Designing a minibinder for phosphomevalonate dehydratase

The binder covers a mostly helical surface of phosphomevalonate dehydratase from unclassified Theionarchaea, where nonpolar side chains mingle with serines, threonines and a few charged residues. All structures and outcomes here are computed predictions, and none is an experimental measurement.

Target sequence: MKVEGKEVLVGKAEGIAVVTEQPVNFLAAYSRNLALPWKTGRISDNRHELYGEDLRTAILVMPCCSGSTGGGVFLLEAIRKGIAPRGIVTAEVDTLLVSGAVLAEMWLEERRLPPIVECPDILSCVSTGDWIKIERECIEICSSTGD

Starting binder: GLEELIKYVKELIEAKEKGDYEGIRSSLYKIRDAYRENKEELAPLFKKELEKLSKEDPEFKLFVKSKYPYVYFGYFVVAYPEKLEKYLEKIENQ

In silico complex, binder last:
Amino acid sequence: MKVEGKEVLVGKAEGIAVVTEQPVNFLAAYSRNLALPWKTGRISDNRHELYGEDLRTAILVMPCCSGSTGGGVFLLEAIRKGIAPRGIVTAEVDTLLVSGAVLAEMWLEERRLPPIVECPDILSCVSTGDWIKIERECIEICSSTGD
Amino acid sequence: GLEELIKYVKELIEAKEKGDYEGIRSSLYKIRDAYRENKEELAPLFKKELEKLSKEDPEFKLFVKSKYPYVYFGYFVVAYPEKLEKYLEKIENQ
Repeated sequence: MKVEGKEVLVGKAEGIAVVTEQPVNFLAAYSRNLALPWKTGRISDNRHELYGEDLRTAILVMPCCSGSTGGGVFLLEAIRKGIAPRGIVTAEVDTLLVSGAVLAEMWLEERRLPPIVECPDILSCVSTGDWIKIERECIEICSSTGD
Repeated sequence: GLEELIKYVKELIEAKEKGDYEGIRSSLYKIRDAYRENKEELAPLFKKELEKLSKEDPEFKLFVKSKYPYVYFGYFVVAYPEKLEKYLEKIENQ
């Protein structure tokens, strides 16, 4: 199955989908992990259903961000440290996420960046465990139970 | 110069109010370039301002504790563009 979205951060990635209908707060998800001397992608927001899930090899599928004024910078730092999701597909994008994506592009341009794509219908198309391939605006979804 | 940096911060504020993502992108690139022209003057001031705010804002406290200093300007621009505009105008008028 293939769907198209709108590019927020240009990139290419593939991995296992981890789907949540709960908005993600990137400050709460990563601030503690960024202070550690070792790398962990485990979500540290203990109020989020993904608490403890390591997303470093996953494509995160989410409805939108939940907001702190600095959330975009925390996503930028998670990308720089190598603990962010391999890619992100979000049903709705906001100025917080856009700003973080642009800062990542500006400051991390020598690195392969995780794609971020806005796709309004994505939560109806994907289940956790599906394989997702992202290339620019194109999202290819392979069901874990399909052929 | 500083006048151009102030202009571009105003453009960013307007783009954010409108949800104009391409405007956010373009203004952030212009801000980066204009900031680089004034970096020696501005970088220590932004660091000092962020340290001041860390006493008042738990979000800043976590950010300062993580010790990622080269993003001080980026954080200020994203989190407090209206404060940044006023701060820059104050400096320009000195």

Each variant carries substitutions in the binder and is compared with the template, the best design so far.

1. Q: How does the variant with Phe63 to Leu and Tyr70 to Arg bind compared with the template? A: It is predicted to bind more tightly, and becomes the template. In helix 3, Leu63 covers target Val73 and Phe74 as the larger ring did. In helix 4, Arg70 keeps the contact with target Trp107 and adds a hydrogen bond to its backbone. Either substitution could be responsible.

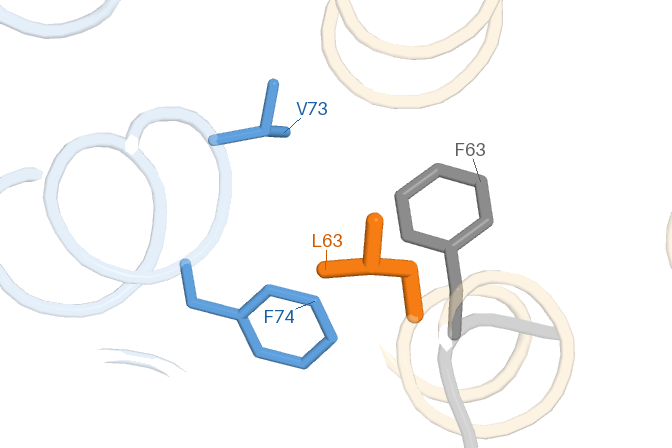
Phe63 to Leu beside target Val73 and Phe74, with the old side chain gray, the new one orange and target residues blue. In every panel, a dashed line is a polar contact in that particular model; only those that persist from model to model count as bonds in the text.

2. Q: Do Glu59 to Gln and Tyr68 to Phe improve binding, or are they a liability? A: Neither; the pair is predicted to be neutral, and the template stays. Gln59 in helix 3 still meets target Leu27 and hydrogen-bonds to Ser68, but leaves Phe74. The loop residue Phe68 rests against target Glu77 as well as Arg80. Neither the charge at 59 nor the hydroxyl at 68 seems essential.

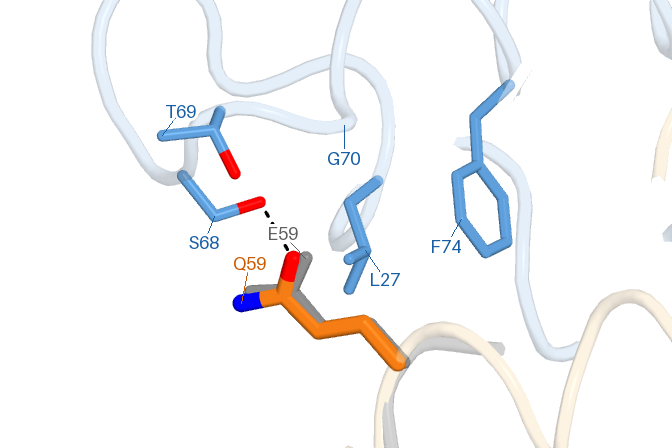
Glu59 to Gln among target Leu27, Ser68 and Phe74.

3. Q: Do Ile24 to Tyr and Arg70 to Ile disrupt association with the target? A: Yes, severely in the prediction, so both are dropped. Tyr24 in helix 2 adds target Ser99 to the existing Thr95 and Val98 contacts, but its ring may crowd the site. Ile70 still touches target Trp107, yet its hydrocarbon side chain cannot hydrogen-bond to that backbone.

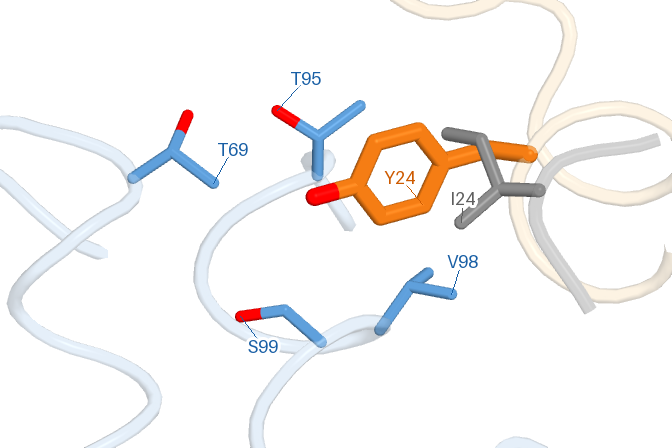
Ile24 to Tyr near target Thr95, Val98 and Ser99.

4. Q: How do Glu59 to Arg and Tyr75 to Leu look for binding? A: Poor; modelled binding deteriorates, and the template stays. Arg59 retains target Leu27 but loses Phe74 and the hydrogen bond to Ser68. In helix 4, Tyr75 lies against target Gly70 and Val73, whereas leucine only grazes Val73. A broad ring may cover the exposed backbone at that glycine better.

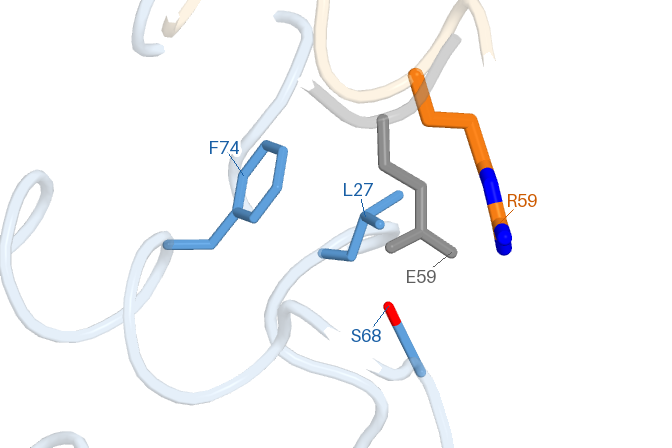
Glu59 to Arg with target Leu27, Ser68 and Phe74.

5. Q: Which way does affinity move with Leu63 to Gln and Val78 to Ala? A: Sharply downward, by prediction, and neither is kept. Polar Gln63 abandons target Val73 and Phe74 to hydrogen-bond with Ser31. In helix 4, Ala78 merely brushes target Ser99 and Leu103, which valine sits against, and the backbone hydrogen bond to Thr69 disappears. Both probably sacrifice useful nonpolar packing.

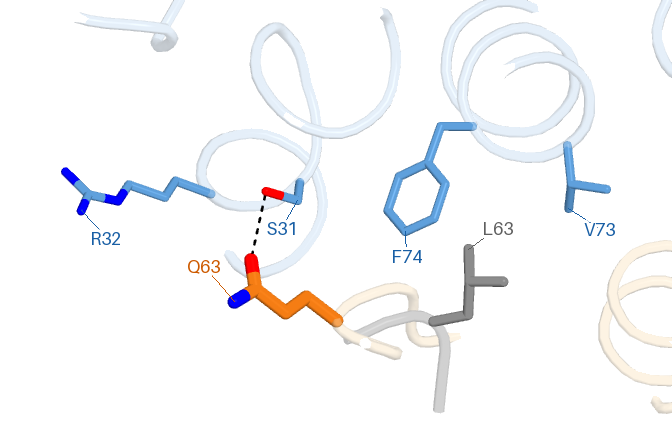
Leu63 to Gln amid target Ser31, Val73 and Phe74.

6. Q: Do Leu63 to Phe and Tyr68 to Val strengthen binding? A: No, predicted binding weakens, and the template stands. The restored Phe63 reaches target Glu77 besides Val73 and Phe74, and Val68 still touches Arg80. Elsewhere, binder Arg70 no longer rests on target Trp107. Leucine may fit better at 63, though the accompanying substitution prevents a clean comparison.

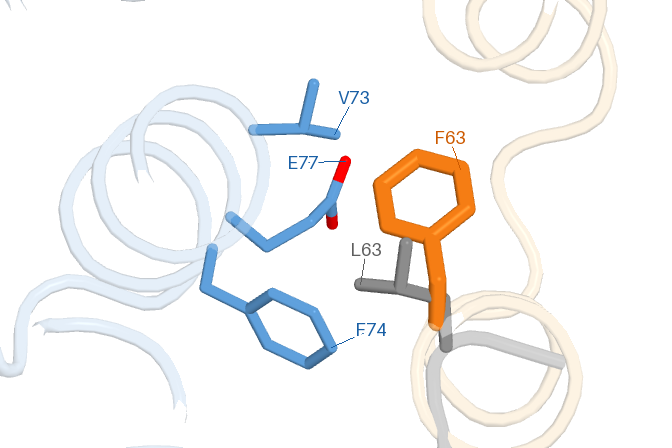
Leu63 to Phe next to target Val73, Phe74 and Glu77.

7. Q: How does the variant with Arg25 to Leu and Lys65 to Arg bind relative to the template? A: It is predicted to bind far more weakly, and is discarded. In the template, Arg25 in helix 2 lies on target Val102 and forms a salt bridge with Glu105, while Lys65 in helix 3 touches Ala35. The variant has no reliable modelled placement, so its contacts are unknown. Leucine cannot form the salt bridge, making it the likelier cause.

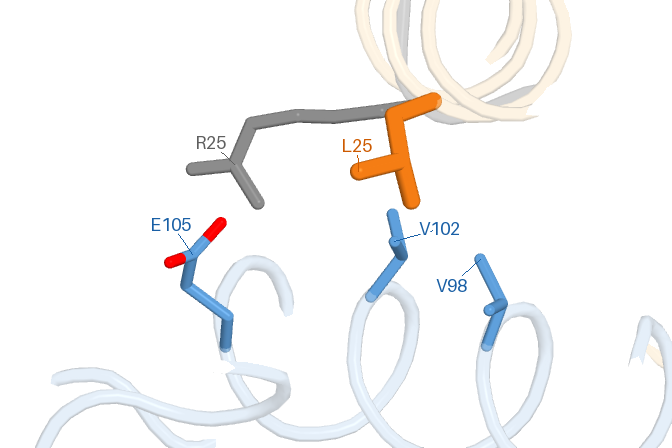
Arg25 to Leu, laid onto the earlier design's pose, with target Val98, Val102 and Glu105.

8. Q: Are Leu12 to Tyr and Lys16 to Gln an improvement or a liability? A: They improve predicted binding, and this variant becomes the template. Both sit in helix 1. Leu12 makes no consistent contact, but the longer tyrosine hydrogen-bonds to target Ser99. Gln16, like lysine, only skims target Thr69 and Thr95, and now Ser99 too. The new hydrogen bond is a plausible, unisolated contributor.

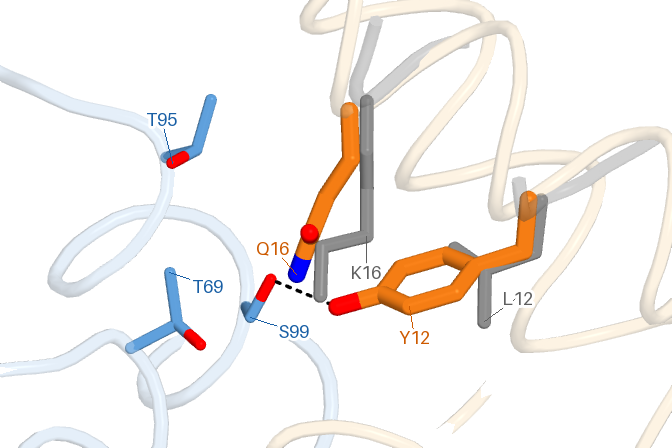
Leu12 to Tyr and Lys16 to Gln near target Thr69, Thr95 and Ser99.

9. Q: Do Tyr21 to Ile and Arg32 to Lys disrupt association? A: Yes, predicted association suffers, so the template remains. Both are in helix 2. Tyr21 spans target Val93, Asp94, Thr95 and Val98 and hydrogen-bonds to the Val93 backbone; isoleucine reaches only Val98. Lys32 meets target Met106 as arginine does, so the lost coverage at 21 is the more visible cost.

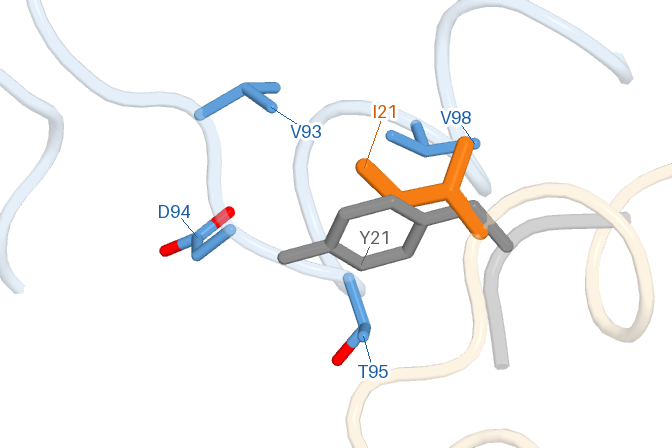
Tyr21 to Ile beside target Val93, Asp94, Thr95 and Val98.

10. Q: What is the outlook for binding with Tyr21 to Phe and Leu62 to Glu? A: Unremarkable; computed binding hardly changes, and neither is adopted. Phe21 loses the hydrogen bond and target Asp94 but still covers Val93, Thr95 and Val98. In helix 3, Glu62 keeps target Ser31 and adds Phe74. Set beside the isoleucine variant, this suggests the ring at 21 matters more than its hydroxyl.

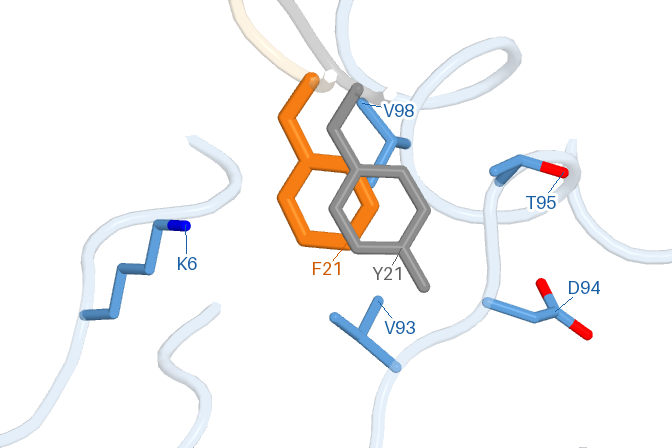
Tyr21 to Phe with target Val93, Asp94, Thr95 and Val98.

11. Q: Where does affinity go with Gly19 to Thr and Tyr29 to Leu? A: Predicted affinity falls steeply, and the template is unchanged. Thr19 makes firmer contact with target Thr95 than glycine does, though it may strain its loop. In helix 2, Leu29 retains target Met106 but gives up Val102 and tyrosine's hydrogen bond to Glu105. That mixed patch seems suited to a ring with a polar tip.

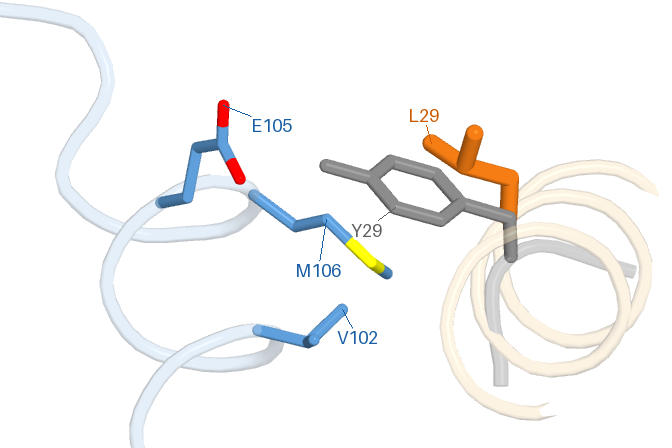
Tyr29 to Leu near target Val102, Glu105 and Met106.

12. Q: Do Tyr68 to Ser and Ala79 to Val make binding stronger? A: No, modelled binding stays about the same, as does the template. Ser68 loses hold of target Arg80, while binder Lys67 contacts that arginine, despite their like charges, and forms a salt bridge with target Glu77, perhaps compensating. Val79 in helix 4, like alanine, has only glancing contacts around target Thr69.

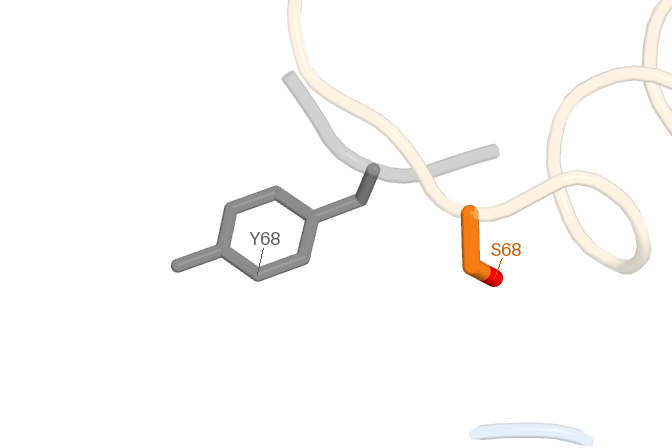
Tyr68 to Ser, with the old binder laid onto the new pose and no target residue close enough to draw.

13. Q: How does the variant with Gln16 to Tyr and Ser66 to Phe compare with the template? A: It is expected to bind more weakly, and is set aside. Tyr16 settles against target Thr69 and Thr95. In helix 3, Phe66 extends serine's contact with target Glu77 to Leu34, Ala35 and Phe74, with a backbone hydrogen bond to Arg80. However, binder Tyr21 loses target Thr95 and binder Leu63 loses target Phe74, so the added bulk may displace established packing.

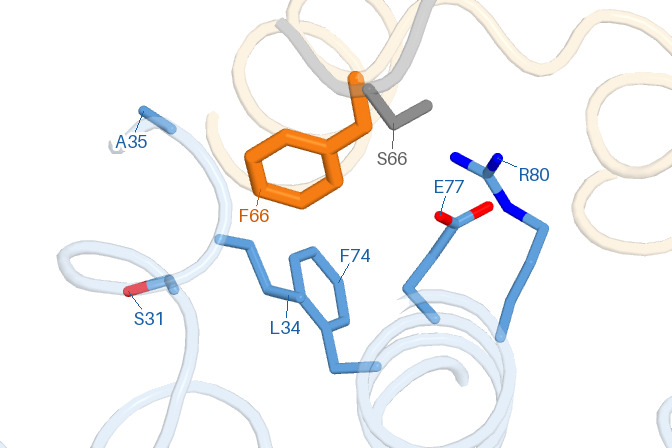
Ser66 to Phe among target Leu34, Ala35, Phe74, Glu77 and Arg80.

14. Q: Do Arg32 to Gly and Tyr75 to Gly help binding or hinder it? A: They are a major predicted liability and are not kept. Gly32 scarcely reaches target Met106, while Gly75 loses target Gly70 and nearly loses Val73. Besides removing packing surface, glycine may destabilize both binder helices.

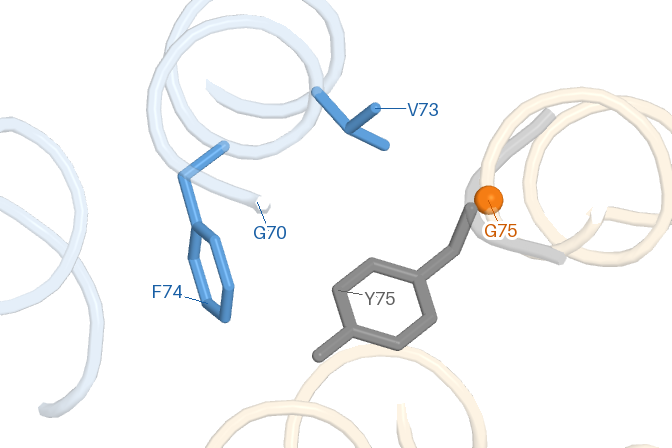
Tyr75 to Gly beside target Gly70, Val73 and Phe74.

15. Q: Is association disrupted by Tyr12 to Phe and Leu28 to Glu? A: Yes, heavily in the model, and the template stays. Phe12 touches target Ser99 but cannot hydrogen-bond to it, although binder Gln16 now does. In helix 2, Glu28 keeps leucine's contacts with target Ser99 and Val102 and adds Met106. Placing a charge against this largely nonpolar patch is probably costly.

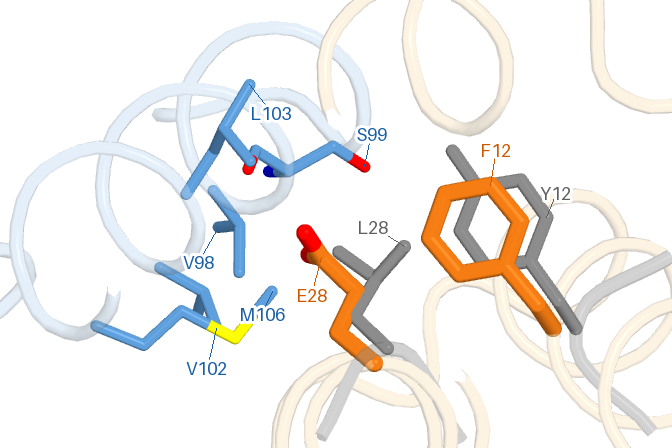
Leu28 to Glu and Tyr12 to Phe near target Ser99, Val102 and Met106.

The best design is variant 8, which carries Leu12 to Tyr, Lys16 to Gln, Phe63 to Leu and Tyr70 to Arg. It is predicted to bind far better than the starting binder, with a confidently modelled interface.

Final binder: GLEELIKYVKEYIEAQEKGDYEGIRSSLYKIRDAYRENKEELAPLFKKELEKLSKEDPEFKLLVKSKYPRVYFGYFVVAYPEKLEKYLEKIENQ

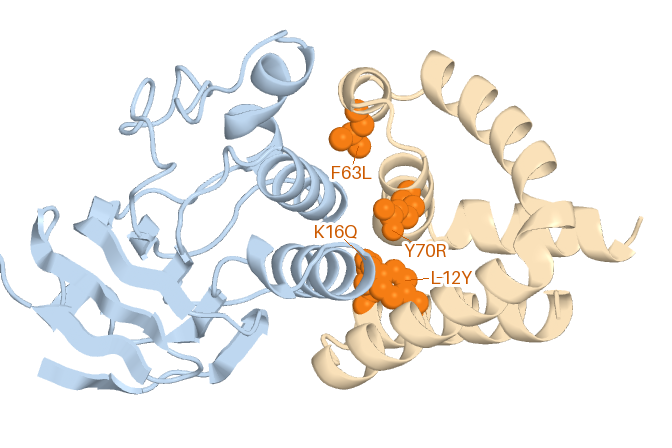
The whole final complex, with the target pale blue, the binder pale orange and side chains that differ from the start as orange spheres.

What does this target want from a binder? Substitutions come in pairs, so each preference is an inference. Along the target stretch from Val93 to Met106, the predictions favor an aromatic ring at binder position 21 and aliphatic side chains at 24 and 28. They also favor Arg25 and Tyr29 facing target Glu105, Arg32 against target Met106, and Tyr12 reaching target Ser99.

Across the remaining surface, they favor binder Leu63 on target Phe74, Tyr75 over target Gly70 and Val73, Val78 by target Thr69 and Ser99, and Arg70 beside target Trp107. Binder positions 62, 68 and 79 look more tolerant, and 59 accepts glutamate or glutamine.

The predictions argue against polar or charged residues at binder positions 28 and 63, shrinking 21, 29, 75 or 78, removing the charge at 25, and adding bulky rings at 16, 24 or 66, even when those rings make new contacts.